Mutations in an antibody Fv designed against a BetR domain protein

The only tyrosine in the target, a bacterial transcription regulator BetR N-terminal domain-containing protein, lay on a helix in a site that mixed aliphatic and positively charged side chains. Variants of an antibody Fv directed at this site were compared, each with the best design so far, called the template. All structures and binding outcomes described here were predicted computationally, and none was measured in an experiment.

Target sequence: MNTTLLKSQIILSNKRIPEIANELGISKSAFYRKLRGDSEFTRQEISKIINLLNLSVETAMAIFFNEKVSNKTLN

Starting design: VH: QVQLVQSGAEVKKPGASVKVSCKAFGYTFTDYLIHWVRQAPGQGLEWVGWIAAENGKTNYAQKFQGRVTMTRDTSISTAYMELSRLRSDDTAVYYCARSLVADPYFDIWGQGTMVTVSS VL: DIQMTQSPSSVSASVGDRVTIACRASESLAVPVNWYQQRPGKAPQLLIYATSKLASGVPSRFSGSGSGTDFTLTINSLQPEDFATYYCQQDYYGIITFGGGTKLEIK

Structure prediction before any mutation:
């Protein structure tokens, strides 16, 4: 996970950490552990973050799935 | 060289407004946030807020919400902070400082602008 | 919201002394701390970022450490130019908080 890019998107969204954690259904402490990379976001949590921060597919792939490894051989 | 240059000292009466400018040199202005930080005489540093130079998005400290407006003009690489309904406890040196979005340490500071609010 | 408590508020020391300044966050959010030096009449200057990394041009007698809620700045073998005010700072995802400052004075 690209933690720097995720942090940037959260900061630019002006959403507060407690609000995001509440939308994910986890504690503030649990959310901070996931942001640091000490634990992983679940697939459902990633989906909620994408919608909550209004992330593009490109940005979401860059954050959660190391998108720089593109499928250039088929496109 | 990388620097931030601020407008000159201001003297205002209570109830007035002040607008301080911060001009960026030597770097890509739109890649950074500009923060405003103030310091009353003999006191510590107090964060006022930031503006994202690229898109003009702002975030203000709760204490200043409703009294501060931050803007920028990318064509002249300049950020502005306007503080309204001034009172004597707004007397301070106002600094601008830059940071990256995700690494918000302030590596470059302006020289400061003294704003005096006298009764 | 999050508060940063800095201690001591002032300290007197002599050239050659070792000084430690503490900064405590009101919550453990596992975010780094940055440190600034401010000489009288001057703008603050970045000293330490990411808790322990020296800013460009900062002498190795400065060091930073800490985790959780407790962070320290240590100055080994004070020099005359080190008598200044020091501030800690954290970023809570777009919200900036400074400590109250520590004034380091010559004894």

Residues are numbered sequentially along each chain, not by an antibody scheme. Binder residues carry the label VH or VL, and unlabelled residues belong to the target.

In the starting model, VH Trp50 and VH Val101 covered Ile11 and Leu12, with the valine also reaching Ser8. VL Tyr93 lay among Lys7, Ile10, Ile17, Tyr32 and Leu35. The backbones of VH Thr58 and VH Ala102 were hydrogen-bonded to Asn14 and Lys7, respectively. In CDR-L1, VL Glu27 formed a salt bridge with Lys28, VL Leu29 rested on Tyr32, and VL Ala30 met Arg36.

Trial 1. VL L29I+D91T changed the CDR-L1 leucine that rested on Tyr32 and a CDR-L3 aspartate that grazed Lys7 and Ile11. Predicted affinity fell, and the starting design remained the template. The variant could not be placed reliably on the target, so its contacts were unknown. Removing a negative charge near Lys7 or moving the side-chain branch beside Tyr32 could have been responsible, but the two effects were not separated.

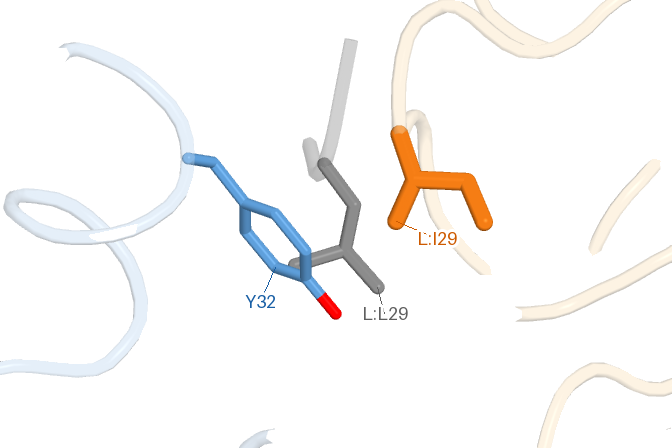
VL L29I beside Tyr32, with the old side chain in gray, the new one in orange and the target in blue. Dashes in these pictures mark polar contacts in a single prediction; only those that persist from model to model count as bonds in the text.

Trial 2. VH K57P put proline in place of a CDR-H2 lysine that made only glancing contact with Leu12, Ser13 and Asn14. The mutation was predicted to be harmless but brought no advantage, and it was not kept. The proline brushed Leu12 alone, while nearby VH Asn59 gained a hydrogen bond to Asn14. The lysine side chain apparently contributed little.

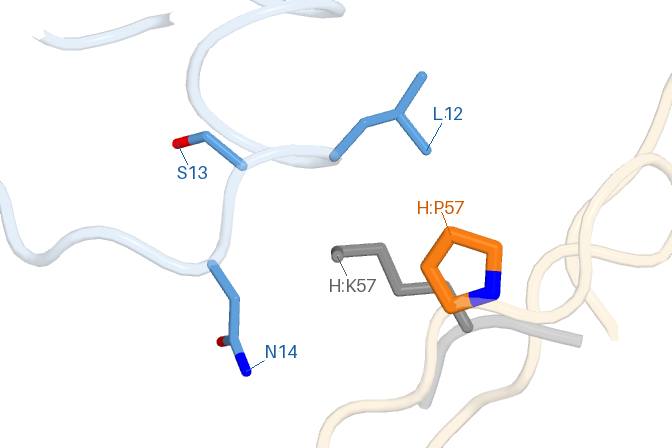
VH K57P with Leu12, Ser13 and Asn14 of the target.

Trial 3. VL V31N+I95Y replaced a CDR-L1 valine that had no persistent target contact and a CDR-L3 isoleucine that just reached Arg16. The modelled interface improved, and the double mutant became the template. VL Asn31 formed a hydrogen bond to Lys7, and VL Tyr95 lay against Arg16 while hydrogen-bonding to the backbone of Asn14. Elsewhere, VL Tyr92 gained contact with Ile17, and VH Ala102 lost its backbone bond to Lys7. Both new side chains offered polar groups to polar parts of the target, which plausibly explained the gain, although neither could be credited alone.

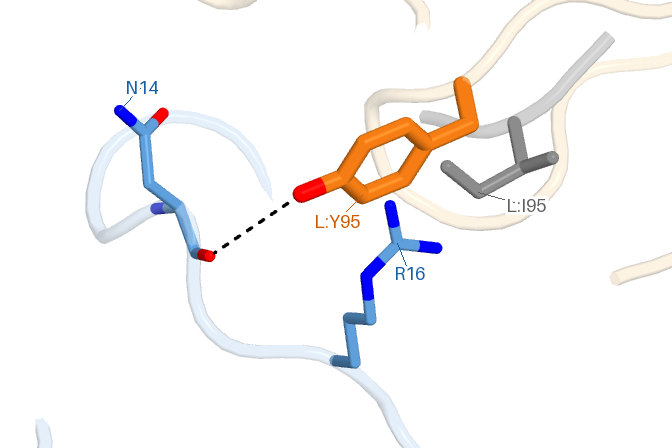
VL I95Y with Asn14 and Arg16 of the target.

Trial 4. VH Y105R exchanged a CDR-H3 tyrosine that did not consistently touch the target for arginine. The calculation favored the mutation, and it was carried forward. The arginine also made no lasting contact. However, VH Ala102 regained its backbone bond to Lys7 and settled against that residue, while VL Ala30 shifted from Arg36 to Tyr32 and VL Leu29 left Tyr32. An indirect effect on the shape of CDR-H3 was possible, but the contacts did not establish a cause.

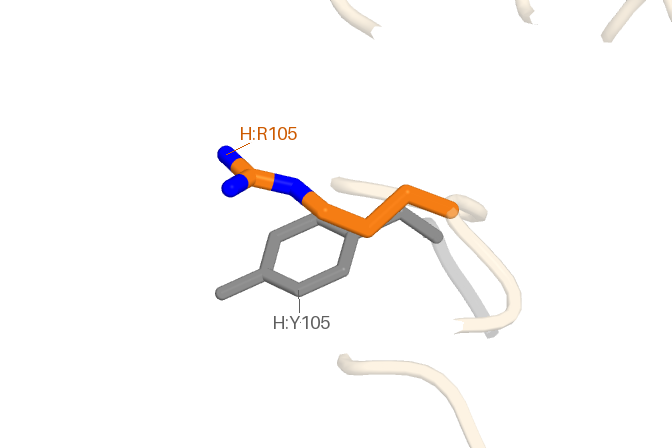
VH Y105R, with no target residue near enough to be drawn.

Trial 5. VH N59Y + VL Y95S altered the CDR-H2 asparagine that lay against Asn14 and the CDR-L3 tyrosine that engaged Arg16 and the Asn14 backbone. Predicted affinity fell sharply, and the pair was discarded. VH Tyr59 leaned on Arg16 and hydrogen-bonded to it, but VL Ser95 had no stable hold on the target. The salt bridge from framework residue VL Asp1 to Arg16 disappeared, as did the bond from VL Asn31 to Lys7, and VL Leu29 replaced VL Ala30 on Tyr32. A tyrosine supplied from VH seemed unable to substitute for the one removed from VL, though either mutation could have done the damage.

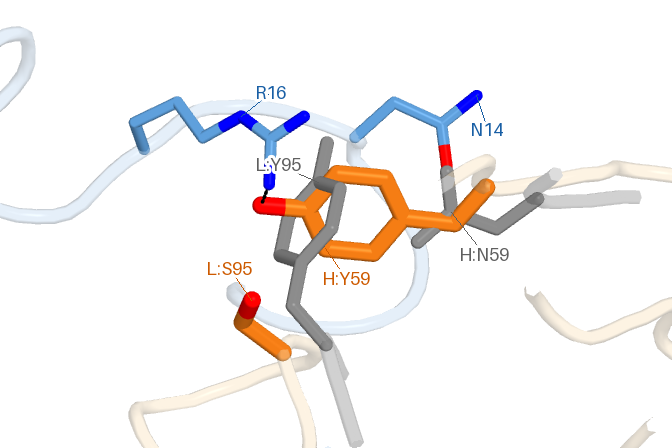
VH N59Y + VL Y95S with Asn14 and Arg16 of the target.

Trial 6. VL Y92D introduced aspartate at a CDR-L3 position where tyrosine had rested on Ile17. The variant was expected to be a stronger binder and became the template. VL Asp92 gave up the Ile17 contact and formed a hydrogen bond to Tyr32. A carboxylate is a good acceptor for a tyrosine hydroxyl, and its charge probably also suited a basic neighborhood that included Lys28.

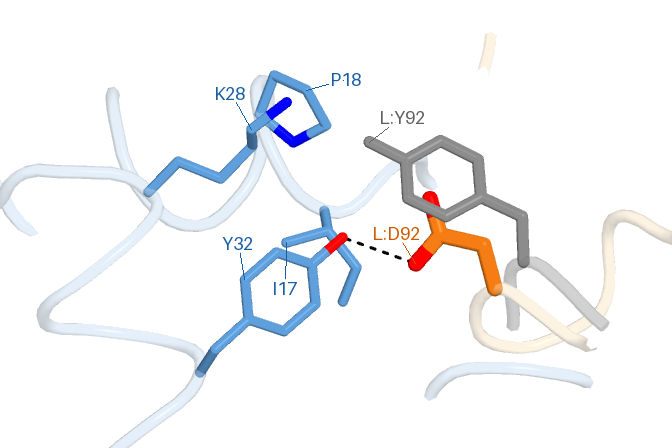
VL Y92D with Ile17, Pro18, Lys28 and Tyr32 of the target.

Trial 7. VH N59M substituted methionine for the CDR-H2 asparagine adjoining Asn14. Predicted affinity was essentially unchanged, so the template stood. The methionine reached both Asn14 and Arg16, and VH Lys57 gained a hydrogen bond to the Leu12 backbone. Meanwhile, VH Trp50 lost contact with Leu12, and VL Tyr95 lost its bond to the Asn14 backbone. These gains and losses may have cancelled.

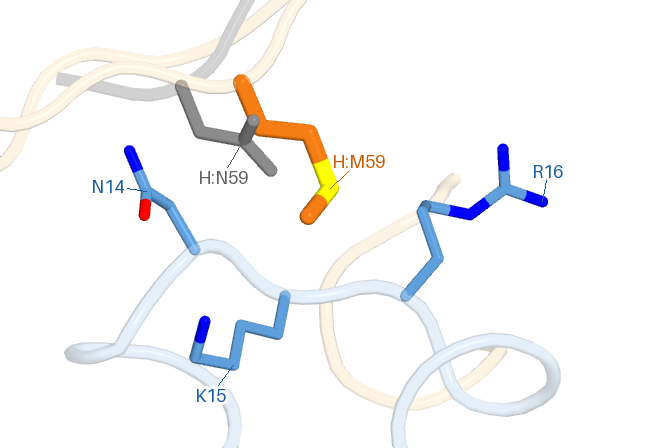
VH N59M with Asn14, Lys15 and Arg16 of the target.

Trial 8. VL G94V added a branched side chain to a CDR-L3 glycine that lightly touched Ile11. It was strongly disfavored by the calculation and was dropped. The valine pressed on Arg16, VL Tyr95 switched its hydrogen bond from the Asn14 backbone to Arg16, and VL Asp92 lost its bond to Tyr32. Changes on both sides of the mutation suggested that the loop needed the small size or backbone freedom of glycine to position its other residues.

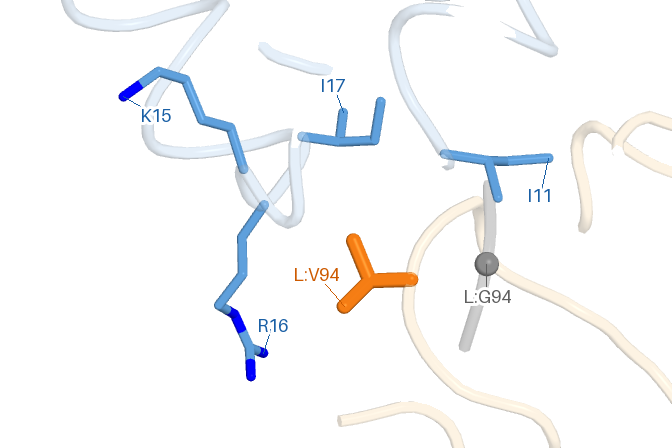
VL G94V with Ile11, Lys15, Arg16 and Ile17 of the target.

Trial 9. VH P104W placed tryptophan at a CDR-H3 position where proline had skimmed Lys7. The modelled interface deteriorated, and the proline was retained. The tryptophan lay against Ile11, while VH Val101 lost its own contact with that residue. The bulky ring probably crowded a part of the helix that was already covered.

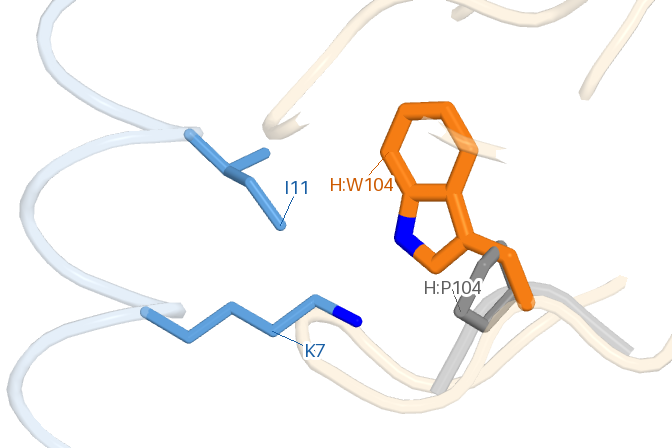
VH P104W with Lys7 and Ile11 of the target.

Trial 10. VL D92M replaced the CDR-L3 aspartate that was hydrogen-bonded to Tyr32. The mutation was predicted to be harmful and was not adopted. Methionine made nonpolar contact with Ile17 and Tyr32, but the hydrogen bond was gone. Together with trial 6, this suggested that a small acidic group was worth more here than a larger, uncharged side chain resting on Ile17.

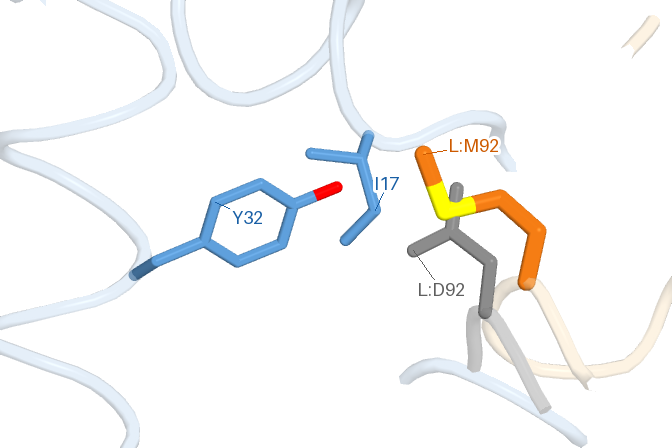
VL D92M with Ile17 and Tyr32 of the target.

Trial 11. VH K57H changed the CDR-H2 lysine at the fringe of Leu12, Ser13 and Asn14 to histidine. The calculation showed no clear preference, and the template was left as it was. The histidine fitted against Leu12 and Asn14, with hydrogen bonds to the Leu12 backbone and to Asn14. The added contacts did not account for the flat result. Lysine, proline and histidine all fared similarly, perhaps because bonds at this position merely replaced bonds to water.

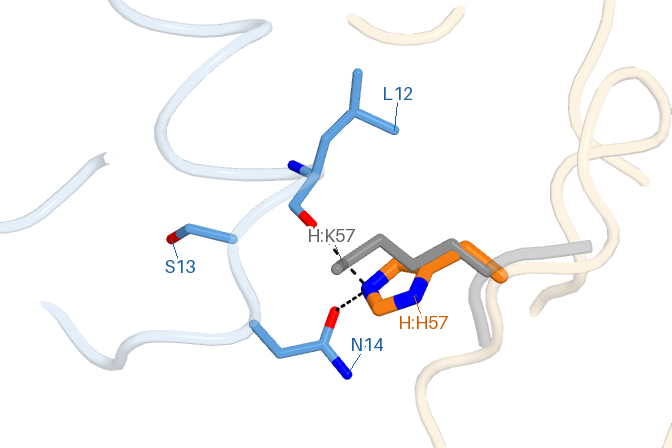
VH K57H with Leu12, Ser13 and Asn14 of the target.

Trial 12. VH L100S shortened a CDR-H3 leucine that touched Asn75, the last residue of the target sequence. Predicted affinity held roughly level, and the mutation was not carried forward. The serine had no regular partner on the target. VH Val101 also lost contact with Ile11, and VH Ala102 no longer sat against Lys7, although its backbone bond remained. Chain ends are often mobile, so the Asn75 contact may have been worth little. The result also implied that losing the contact between VH Val101 and Ile11 did not by itself explain trial 9.

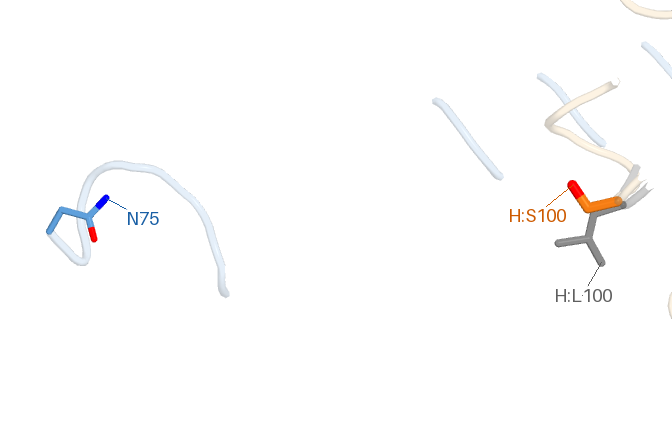
VH L100S with Asn75 of the target.

Trial 13. VH L100I exchanged the same leucine, which lay on Asn75, for its isomer. This was predicted to be neutral, and the template kept leucine. Isoleucine did not maintain a target contact, and VH Ala102 again lost its close fit against Lys7. Because a small polar residue and both aliphatic residues performed alike, the interface appeared to depend little on this side chain.

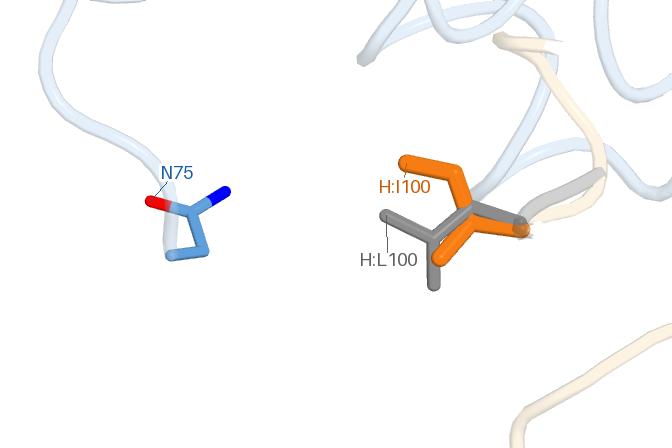
VH L100I with Asn75 of the target.

Trial 14. VL G94S gave a small polar side chain to the CDR-L3 glycine that grazed Ile11. The variant was expected to be a much weaker binder and was set aside. The serine hydrogen-bonded to the Lys15 backbone, but VL Tyr95 lost its bond to the Asn14 backbone and VH Leu100 left Asn75. Since serine and valine were both costly, the loop probably required glycine for its shape or close approach. The lost Asn14 bond was unlikely to be the whole reason, as it had also disappeared in trial 7 without a net penalty.

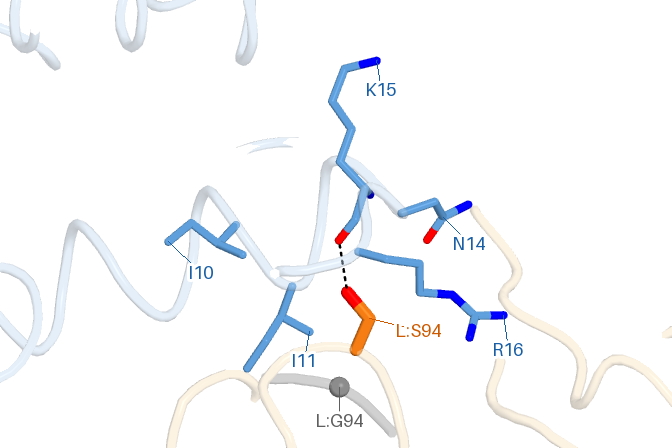
VL G94S with Ile10, Ile11, Asn14, Lys15 and Arg16 of the target.

Trial 15. VL D92H+Y95H put histidines in CDR-L3 in place of the aspartate bonded to Tyr32 and the tyrosine that spanned Arg16 and the Asn14 backbone. The modelled interface deteriorated markedly, and neither mutation was kept. VL His92 still hydrogen-bonded to Tyr32. VL His95 stayed against Arg16 and bonded to it instead of Asn14, while VH Asp31 gained a salt bridge with Lys72. The loss of negative charge at VL position 92 and the shorter reach at VL position 95 were both plausible causes, and their shares could not be assigned.

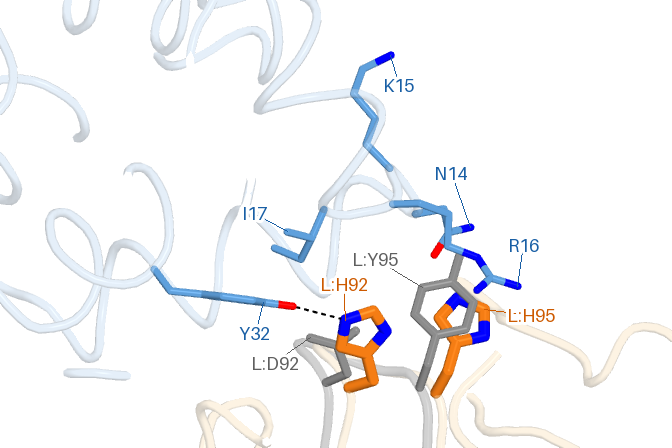
VL D92H+Y95H with Asn14, Lys15, Arg16, Ile17 and Tyr32 of the target.

Trial 16. VH P104L substituted leucine for the CDR-H3 proline in marginal contact with Lys7. Predicted affinity stayed about the same, and the template was unchanged. The leucine only brushed Lys7 and Ile11, and VH Leu100 lost contact with Asn75. Compared with trial 9, this suggested room for a medium-sized side chain but not for one as large as tryptophan.

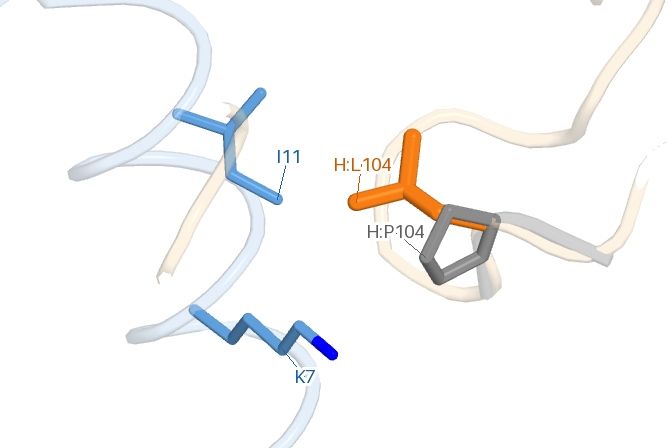
VH P104L with Lys7 and Ile11 of the target.

The best design overall was the template established in trial 6, which carried VH Y105R and VL V31N+Y92D+I95Y. It was predicted to be a much stronger binder than the starting design, and its interface was modelled with confidence.

Final design: VH: QVQLVQSGAEVKKPGASVKVSCKAFGYTFTDYLIHWVRQAPGQGLEWVGWIAAENGKTNYAQKFQGRVTMTRDTSISTAYMELSRLRSDDTAVYYCARSLVADPRFDIWGQGTMVTVSS VL: DIQMTQSPSSVSASVGDRVTIACRASESLANPVNWYQQRPGKAPQLLIYATSKLASGVPSRFSGSGSGTDFTLTINSLQPEDFATYYCQQDDYGYITFGGGTKLEIK

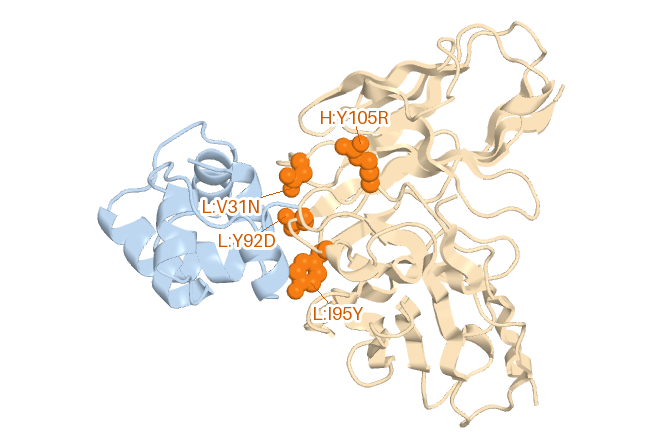
The whole final complex, with the target in pale blue, the binder in pale orange and the side chains that differ from the start as orange spheres.

Taken together, the predictions favored a binder that covered the hydrophobic patch of the target and supplied acidic or hydrogen-bonding partners around it. The patch was occupied by VH Trp50 and VH Val101 on Ile11 and Leu12, and by VL Tyr93 among Lys7, Ile10, Ile17, Tyr32 and Leu35. Around it lay backbone bonds from VH Thr58 to Asn14 and from VH Ala102 to Lys7, along with salt bridges from VL Asp1 to Arg16, VL Glu27 to Lys28 and VL Asp91 to Lys7. None of these binder residues was mutated alone, so their importance was inferred from the models.

Among the positions varied, the calculation favored a short acidic side chain at VL 92 facing Tyr32, glycine at VL 94, and a tyrosine at VL 95 able to lie on Arg16 while reaching the Asn14 backbone. That tyrosine was favored jointly with an asparagine at VL 31 bonded to Lys7. Arginine was preferred to tyrosine at VH 105 despite having no lasting target contact, whereas VH positions 57, 59 and 100 tolerated the single mutations tried without benefit. The predictions argued against adding a side chain at VL 94, placing a large uncharged residue at VL 92 or putting tryptophan at VH 104, and against the paired mutations that removed VL Asp91 or VL Tyr95. Added contacts alone were a poor guide to predicted affinity, particularly when the existing arrangement of CDR-L3 was disturbed.